Nanobody mutations against a GatB/YqeY domain-containing protein

The target is a GatB/YqeY domain-containing protein from the unclassified Parcubacteria group.

Target sequence: MSLKQKIQEDLNSALKARENLKRVVLSSLLSAIHNKEIEKRTIQKLQEAAELTDEEIIKVIQTEIKKRKQAIELYEKGNRPELAKKEKEEMDILLKYILI

Starting nanobody, numbered sequentially: QVQLVETGGGSVQAGDSLTLSCAASERLDDDYLMGWYRQVPGKEREPVAALYVGSDVTNYADSVEGRFTISRDNAKNTMYLRMSSLKPEDTAVYYCAATRLGFRLSSVDYWGQGTQVTVSS

Computed backbone of the complex, before any changes:
């Protein structure tokens, strides 16, 4: 099972279980993956869908993690610990996919 | 250059516990992923357990989840793998690994030299 398929299955499970934060994070991740697939098709001039490899998906996930690390720093400097905590929870969901 | 040194390997019987240590020669920054791979002769190294240095997030291979626990002591620059309910199938050379990229064999920045774990039935 590819990494993209695993993320999609986990999104479907989060929807059924009404896990709102996980649903939002994984839905956003799948949108980011889709945008990169469109970009890949255009750059490589392919006529058909250009799905990302697992390694390319890991790079998308790393970018999403970096964005959240930067947001955590800003919220902590701005004395918004509740927002920093939410960003940490989102980052932890993403981390699971690059650890194993 | 970071050096990783594993200790704690040995021979035990099925059902026993064993703890591996991985000492890093210097502090790894918060962006690192660290963890353990293992290798049975003739096969590729496979991931066992990993953690993110910047938080408490961990993950495990399905074959060891519930039996193994990965942890870290930041003050000592040391990572641990507590292995319980060991099975003969856990027999392998265990390697400590560190990477800034996903915890994938192709992206490991630093490897330890490995420590043998042998589990007899």
């Amino acid at each position: 099972m590819s990494l993209k398929q695993k993320i999609q299955e986990d999104l479907n499970s989060a929807l059924k279980a009404r896990e709102n934060l996980k649903r939002v994070v994984l839905s956003s991740l799948l949108s980011a993956i889709h945008n990169k697939e469109i970009e890949k098709r255009t750059i490589q001039k392919l006529q058909e869908a250009a799905e990302l490899t697992d390694e390319e998906i890991i790079k998308v996930i790393q970018t999403e993690i970096k964005k959240r690390k930067q947001a955590i720093e800003l919220y902590e400097k701005g004395n918004r610990p509740e927002l920093a905590k939410k960003e940490k929870e989102e980052m932890d969901i993403l981390l699971k996919y690059i650890l194993i | 250059q970071v050096q990783l040194v594993e200790t704690g390997g040995g021979s035990v019987q099925a059902g026993d516990s064993l703890t591996l240590s991985c000492a890093a020669s210097e502090r790894l920054d918060d962006d690192y992923l660290m963890g353990w791979y293992r290798q049975v002769p003739g096969k590729e190294r496979e991931p066992v357990a990993a953690l993110y240095v910047g938080s408490d997030v961990t993950n495990y291979a399905d074959s060891v989840e519930g039996r193994f626990t990965i942890s870290r002591d930041n003050a000592k620059n040391t990572m641990y793998l507590r292995m319980s309910s060991l099975k003969p199938e856990d027999t392998a050379v265990y390697y400590c690994a560190a990477t800034r990229l996903g915890f994938r064999l192709s992206s490991v920045d630093y490897w330890g030299q490995g420590t043998q774990v042998t589990v007899s039935s």

All structures and binding changes here are computed predictions, not measurements.

1. In the nanobody's CDR2, Y52 hydrogen-bonds to target K69 and rests on L95, while V57 lies against target D92, L95, K96 and L99. Does Y52I/V57L weaken or strengthen the grip? Result: It greatly weakens the predicted grip. The mutant cannot be placed reliably, so its contacts are unknown. Losing the aromatic ring may matter, but either mutation could be responsible.

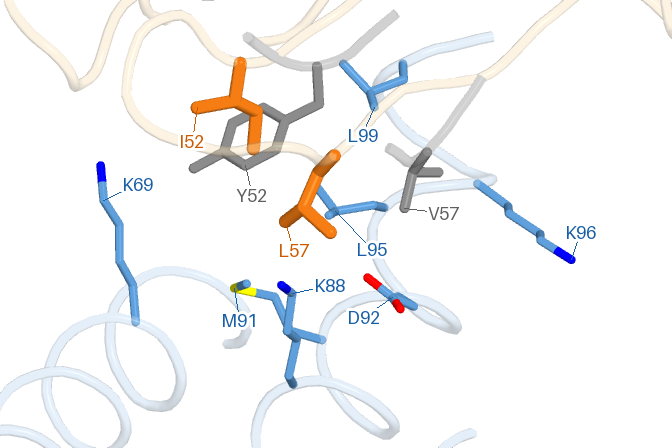
Y52I/V57L near target K69, L95 and L99, with old side chains gray, new ones orange and target residues blue. Throughout, dashed lines are the polar contacts of just the one model drawn; the description keeps to bonds found in a majority of the models.

2. S106 in CDR3 only grazes target E55. Does S106K raise binding? Result: It doesn't; predicted binding is flat. Despite their opposite charges, the lysine forms no lasting contact with E55, and gains elsewhere appear to offset losses. The starting sequence remains the working design.

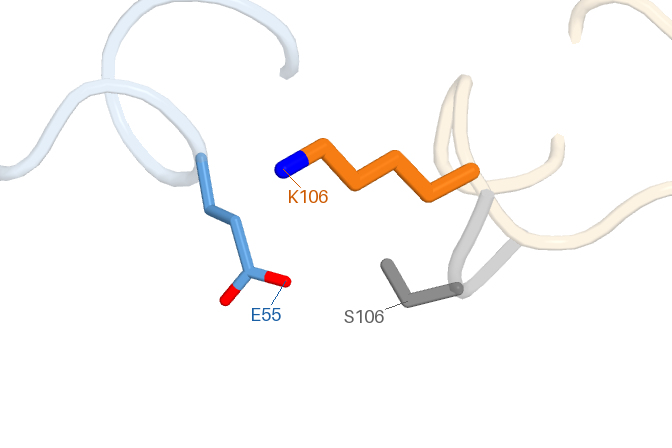
S106K and target E55.

3. In CDR2, A50 sits against target L99 and I100, and V57 against target D92, L95, K96 and L99. What does A50S/V57I do to the interaction? Result: It loosens the modelled interaction. The serine hydrogen-bonds to the backbone of target I100 but loses L99, and the isoleucine loses L95. Poorer coverage of these leucines may outweigh the new bond.

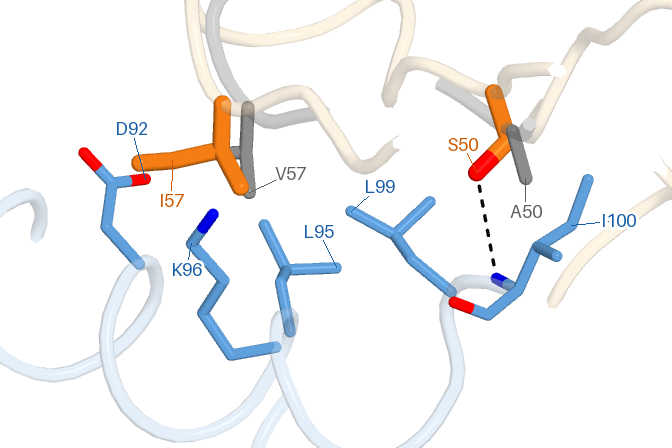
A50S/V57I beside target L95, L99 and I100.

4. In CDR3, L101 brushes target Q62, and G102 brushes target I58, Q62 and I98. R104 leans on target I58 and hydrogen-bonds to the Y97 backbone. Would you keep L101G/G102Y/R104I or drop it? Result: Drop it; predicted binding suffers. The tyrosine settles on target I58, but the isoleucine holds no stable contact. Losing the arginine's bond is a plausible cost, though the three effects cannot be separated.

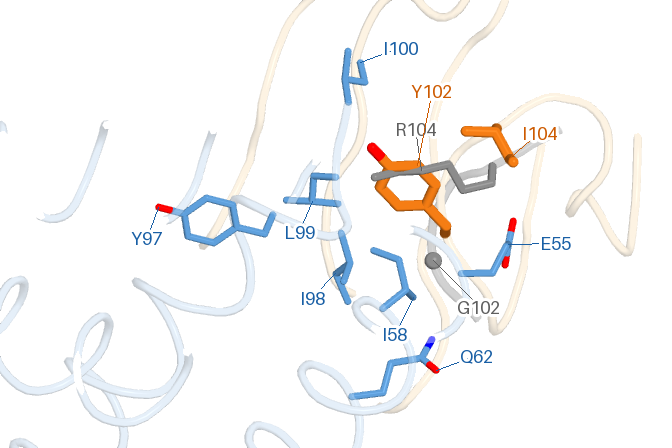
G102Y and R104I near target I58, Q62 and Y97.

5. Would S106N, replacing the CDR3 serine that skims target E55, be worth keeping? Result: Not especially; computed binding barely changes. Like lysine, asparagine finds no steady partner, suggesting that this position contributes little.

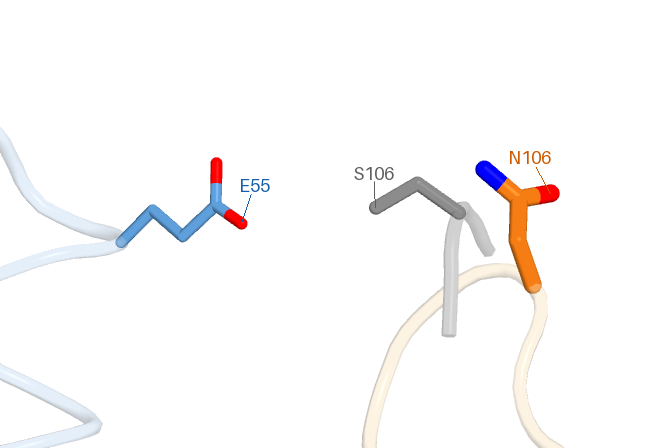
S106N and target E55.

6. S55 in CDR2 makes only glancing contact with target D92 and L95. Is binding impaired by S55N? Result: Not at all; it is predicted to be enhanced. The asparagine hydrogen-bonds to target D92, a carboxylate well suited to its amide and the likely source of the gain. This mutant becomes the working design.

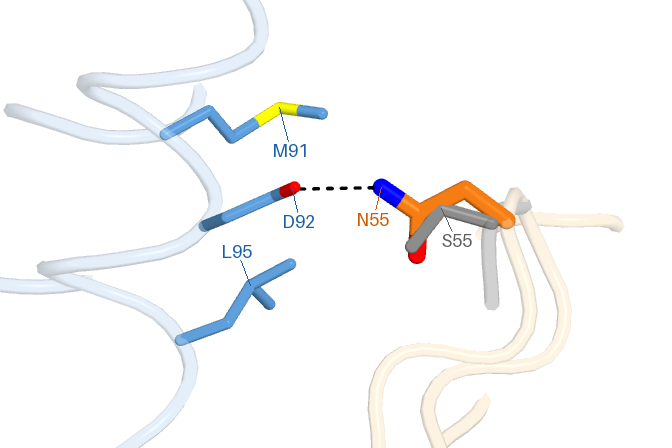
S55N beside target M91, D92 and L95.

7. The backbone of CDR3 residue L101 now hydrogen-bonds to target Q62. Does L101Y weaken or strengthen the grip? Result: Neither; the predicted grip is essentially unchanged. The bond survives and the ring lies against target I58 and K59. The contacts don't explain why this brings no gain, and the leucine stays.

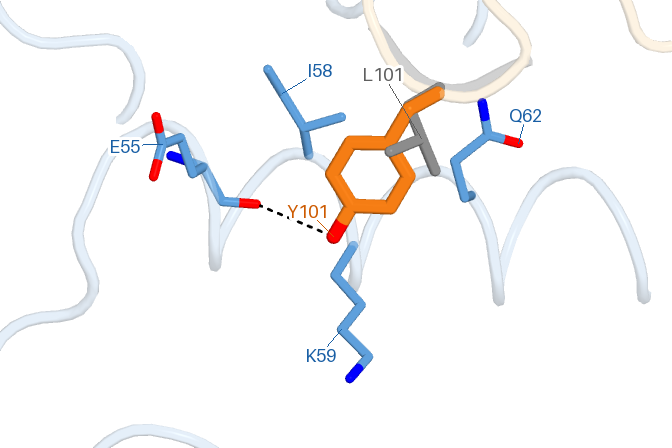
L101Y near target I58, K59 and Q62.

8. D31 in CDR1 forms a salt bridge with target K69, and Y52 contacts target K69 and L95. F103 in CDR3 covers target L99 and shares a backbone hydrogen bond with I98. Does D31E/Y52V/F103E raise binding? Result: It doesn't; it lowers predicted binding sharply, and the nanobody docks differently. Binder E31 pairs with target K66, the valine touches target K69, M91 and L95, and binder E103 has no firm contact. Trading a ring for a charge beside a hydrophobic patch is probably part of the cost.

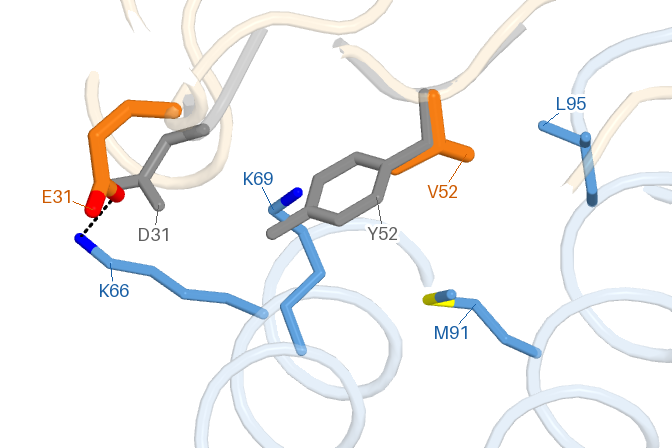
D31E and Y52V near target K66, K69 and L95, with the old binder laid onto the new pose.

9. In CDR1, D31 pairs with target K69, and L33 nestles against target I98 and L99. What does D31N/L33F do to the interaction? Result: It loosens the predicted interaction considerably. The salt bridge becomes a neutral hydrogen bond, while the phenylalanine additionally reaches target L95. Lost charge attraction, crowding by the ring, or both could be responsible.

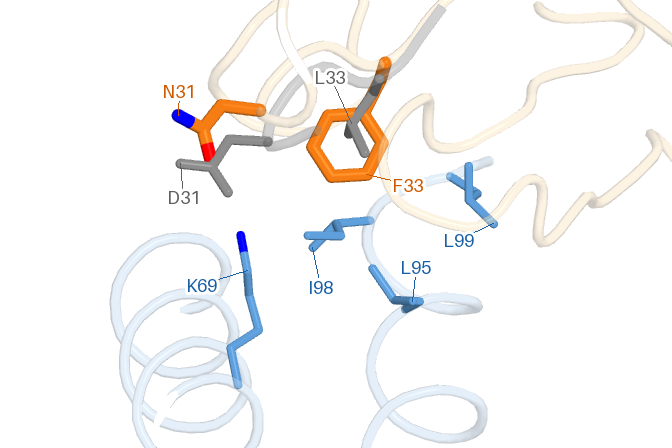
D31N/L33F beside target K69, L95, I98 and L99.

10. In CDR3, L101 binds target Q62 through its backbone, and G102 lightly touches target I58, Q62 and I98. Would you keep L101D/G102Y or drop it? Result: Keep it; predicted binding improves, making this the working design. The aspartate adds a side-chain hydrogen bond to target Q62, and the tyrosine covers target I58 and I98. G102Y also appeared in mutant 4, which suggests that the accompanying mutations caused that decline.

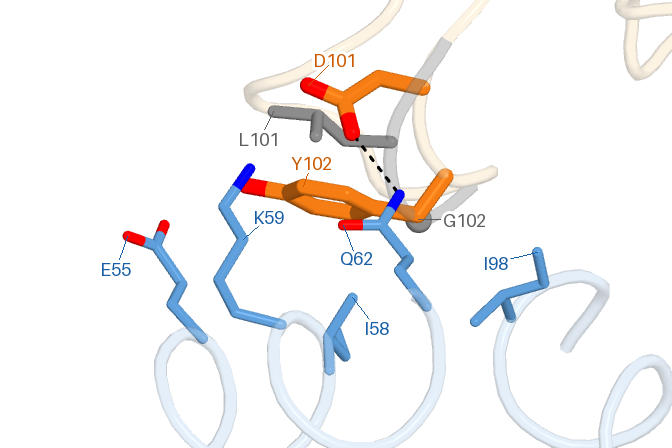
L101D/G102Y near target I58, Q62 and I98.

11. N55 in CDR2 hydrogen-bonds to target D92, while neighboring D56 and CDR3's R100 have no lasting target contacts. Would N55T/D56G/R100G be worth keeping? Result: Yes, modelled binding improves, and all three mutations enter the working design. The threonine both bonds to and presses against target D92, and binder V57 regains target K96, although binder Y52 and T58 each lose a hydrogen bond. Neither glycine engages the target. They may let the loops settle better, but no one mutation can be credited.

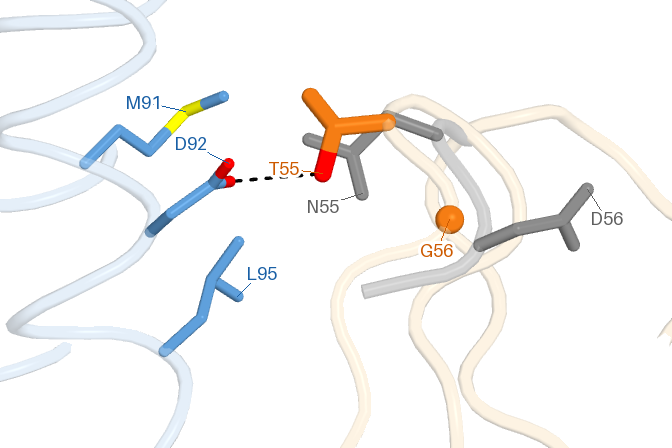
N55T and D56G near target M91, D92 and L95.

12. Y102 in CDR3 spans target I58 and I98. Is binding impaired by Y102G? Result: Yes, predicted binding is severely impaired. Glycine only skims target Q62 and I98, and binder R104 loses its bonds to the backbone of target Y97 and I100. This single reversion isolates the tyrosine's value, which probably lies in burying the isoleucines and bracing the loop.

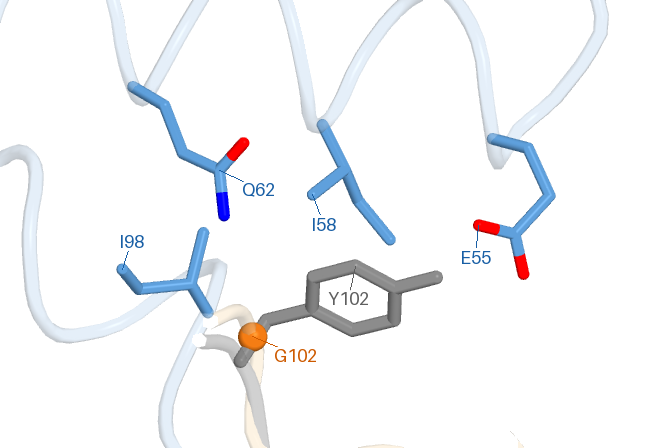
Y102G near target I58, Q62 and I98.

13. V57 in CDR2 rests on target D92, L95 and K96. R104 in CDR3 touches target I58 and bonds to the backbone of Y97 and I100. Does V57N/R104W weaken or strengthen the grip? Result: It weakens the computed grip greatly. The asparagine bonds to target D92, but binder T55 loses its hold there. Tryptophan keeps target I58 without either backbone bond. The mutant seems to give up more polar contacts than it gains.

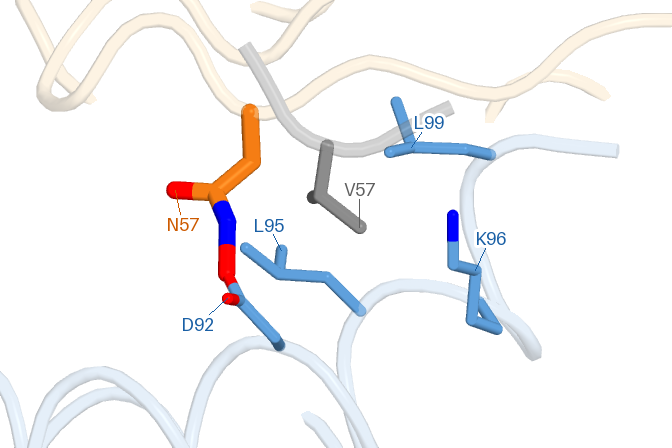
V57N beside target D92, L95 and K96.

14. L33 in CDR1 meets target I98 and L99. In CDR2, Y52 lies on target K69 and L95, and T58 grazes target K96 and L99. Does L33F/Y52L/T58S raise binding? Result: It doesn't; predicted binding falls steeply. The phenylalanine again reaches target L95 and the serine changes little, but the new leucine hardly meets the target, and binder T55 loses target D92. Without the tyrosine ring, CDR2 may sit less snugly, though L33F is also suspect.

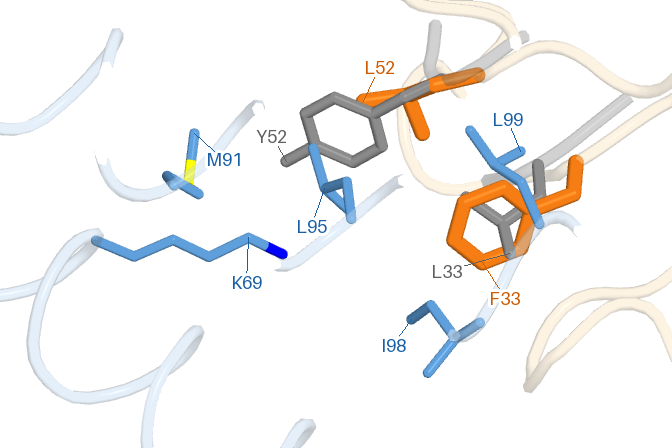
L33F and Y52L near target K69, L95, I98 and L99.

15. Binder D31 pairs with target K69, binder T58 brushes target K96 and L99, and binder R104 holds target I58, Y97 and I100. What does D31E/T58E/R104L do to the interaction? Result: It loosens the predicted interaction drastically. Binder E31 keeps the salt bridge but approaches the like-charged target E73, and binder E58 gains a backbone bond to target K96. The leucine merely grazes target Q62, while binder D101 and Y102 lose contacts. Repulsion and an unseated CDR3 may both contribute.

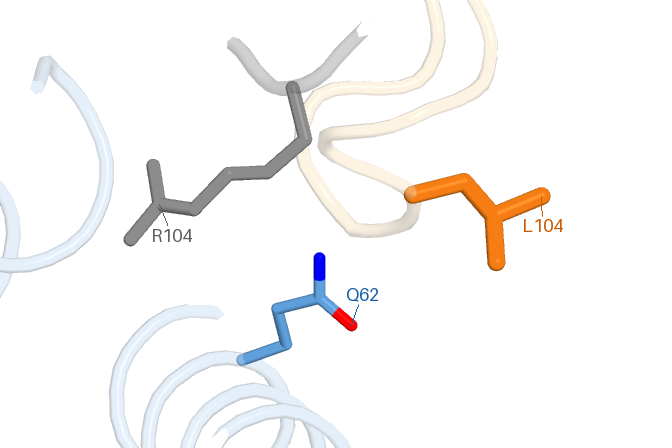
R104L near target Q62, with the old binder laid onto the new pose.

16. Binder Y52 rests on target K69 and L95, binder V57 on target D92, L95 and K96, and binder R104 holds target I58, Y97 and I100. Would you keep Y52V/V57I/R104W or drop it? Result: Drop it; predicted binding suffers badly. No dependable pose emerges, so contacts cannot explain the loss, although each mutation also appeared in an earlier weakened mutant.

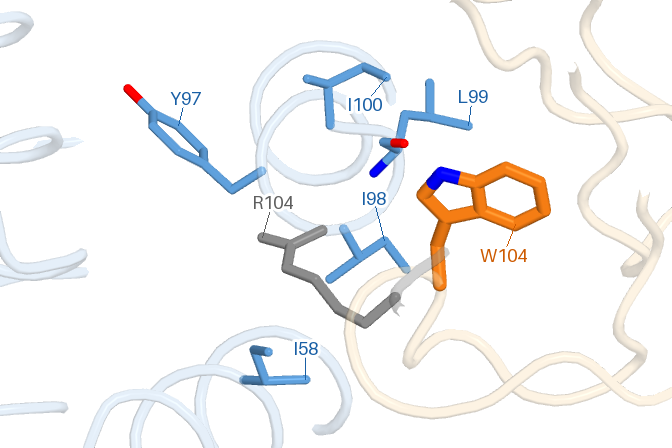
R104W near target I58, Y97 and I100, with the mutant laid onto the earlier design's pose.

The best design is mutant 11, which carries S55T/D56G/R100G/L101D/G102Y relative to the start. It is predicted to bind far better, with a confidently modelled interface.

Final sequence: QVQLVETGGGSVQAGDSLTLSCAASERLDDDYLMGWYRQVPGKEREPVAALYVGTGVTNYADSVEGRFTISRDNAKNTMYLRMSSLKPEDTAVYYCAATGDYFRLSSVDYWGQGTQVTVSS

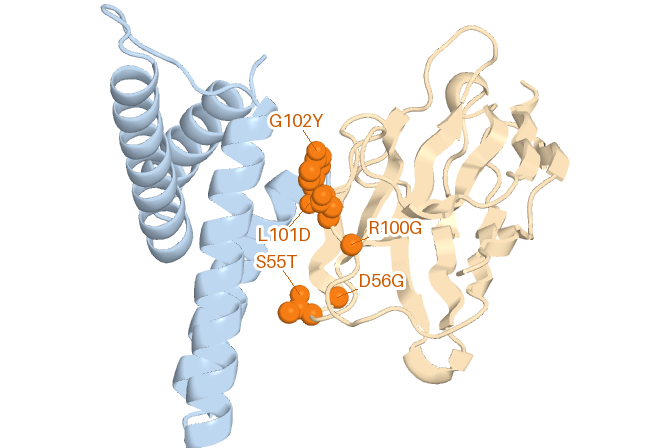
The final complex, with the target pale blue, the binder pale orange and side chains that differ from the start as orange spheres.

What does this target want from a binder? The predictions favor covering its hydrophobic I58, L95, I98 and L99 while satisfying the polar groups around them. On the binder, the clearest evidence supports tyrosine at 102, over target I58 and I98, and a compact hydrogen-bonding residue at 55, such as asparagine or threonine, facing target D92.

The favored interface also has aromatic side chains at binder 52 and 103, modest aliphatic ones at 33, 50 and 57, and aspartates at 31 and 101 for target K69 and Q62. Binder N59 and R104 supply hydrogen bonds to the backbone near the target's C-terminus.

The predictions argue against reverting binder Y102 to glycine. They also disfavor aliphatic replacements for binder Y52, hydrophobic replacements for R104, and changes to D31, L33, V57 or F103, although these were only tried in combination. Neither lysine nor asparagine at binder 106 offers a predicted gain.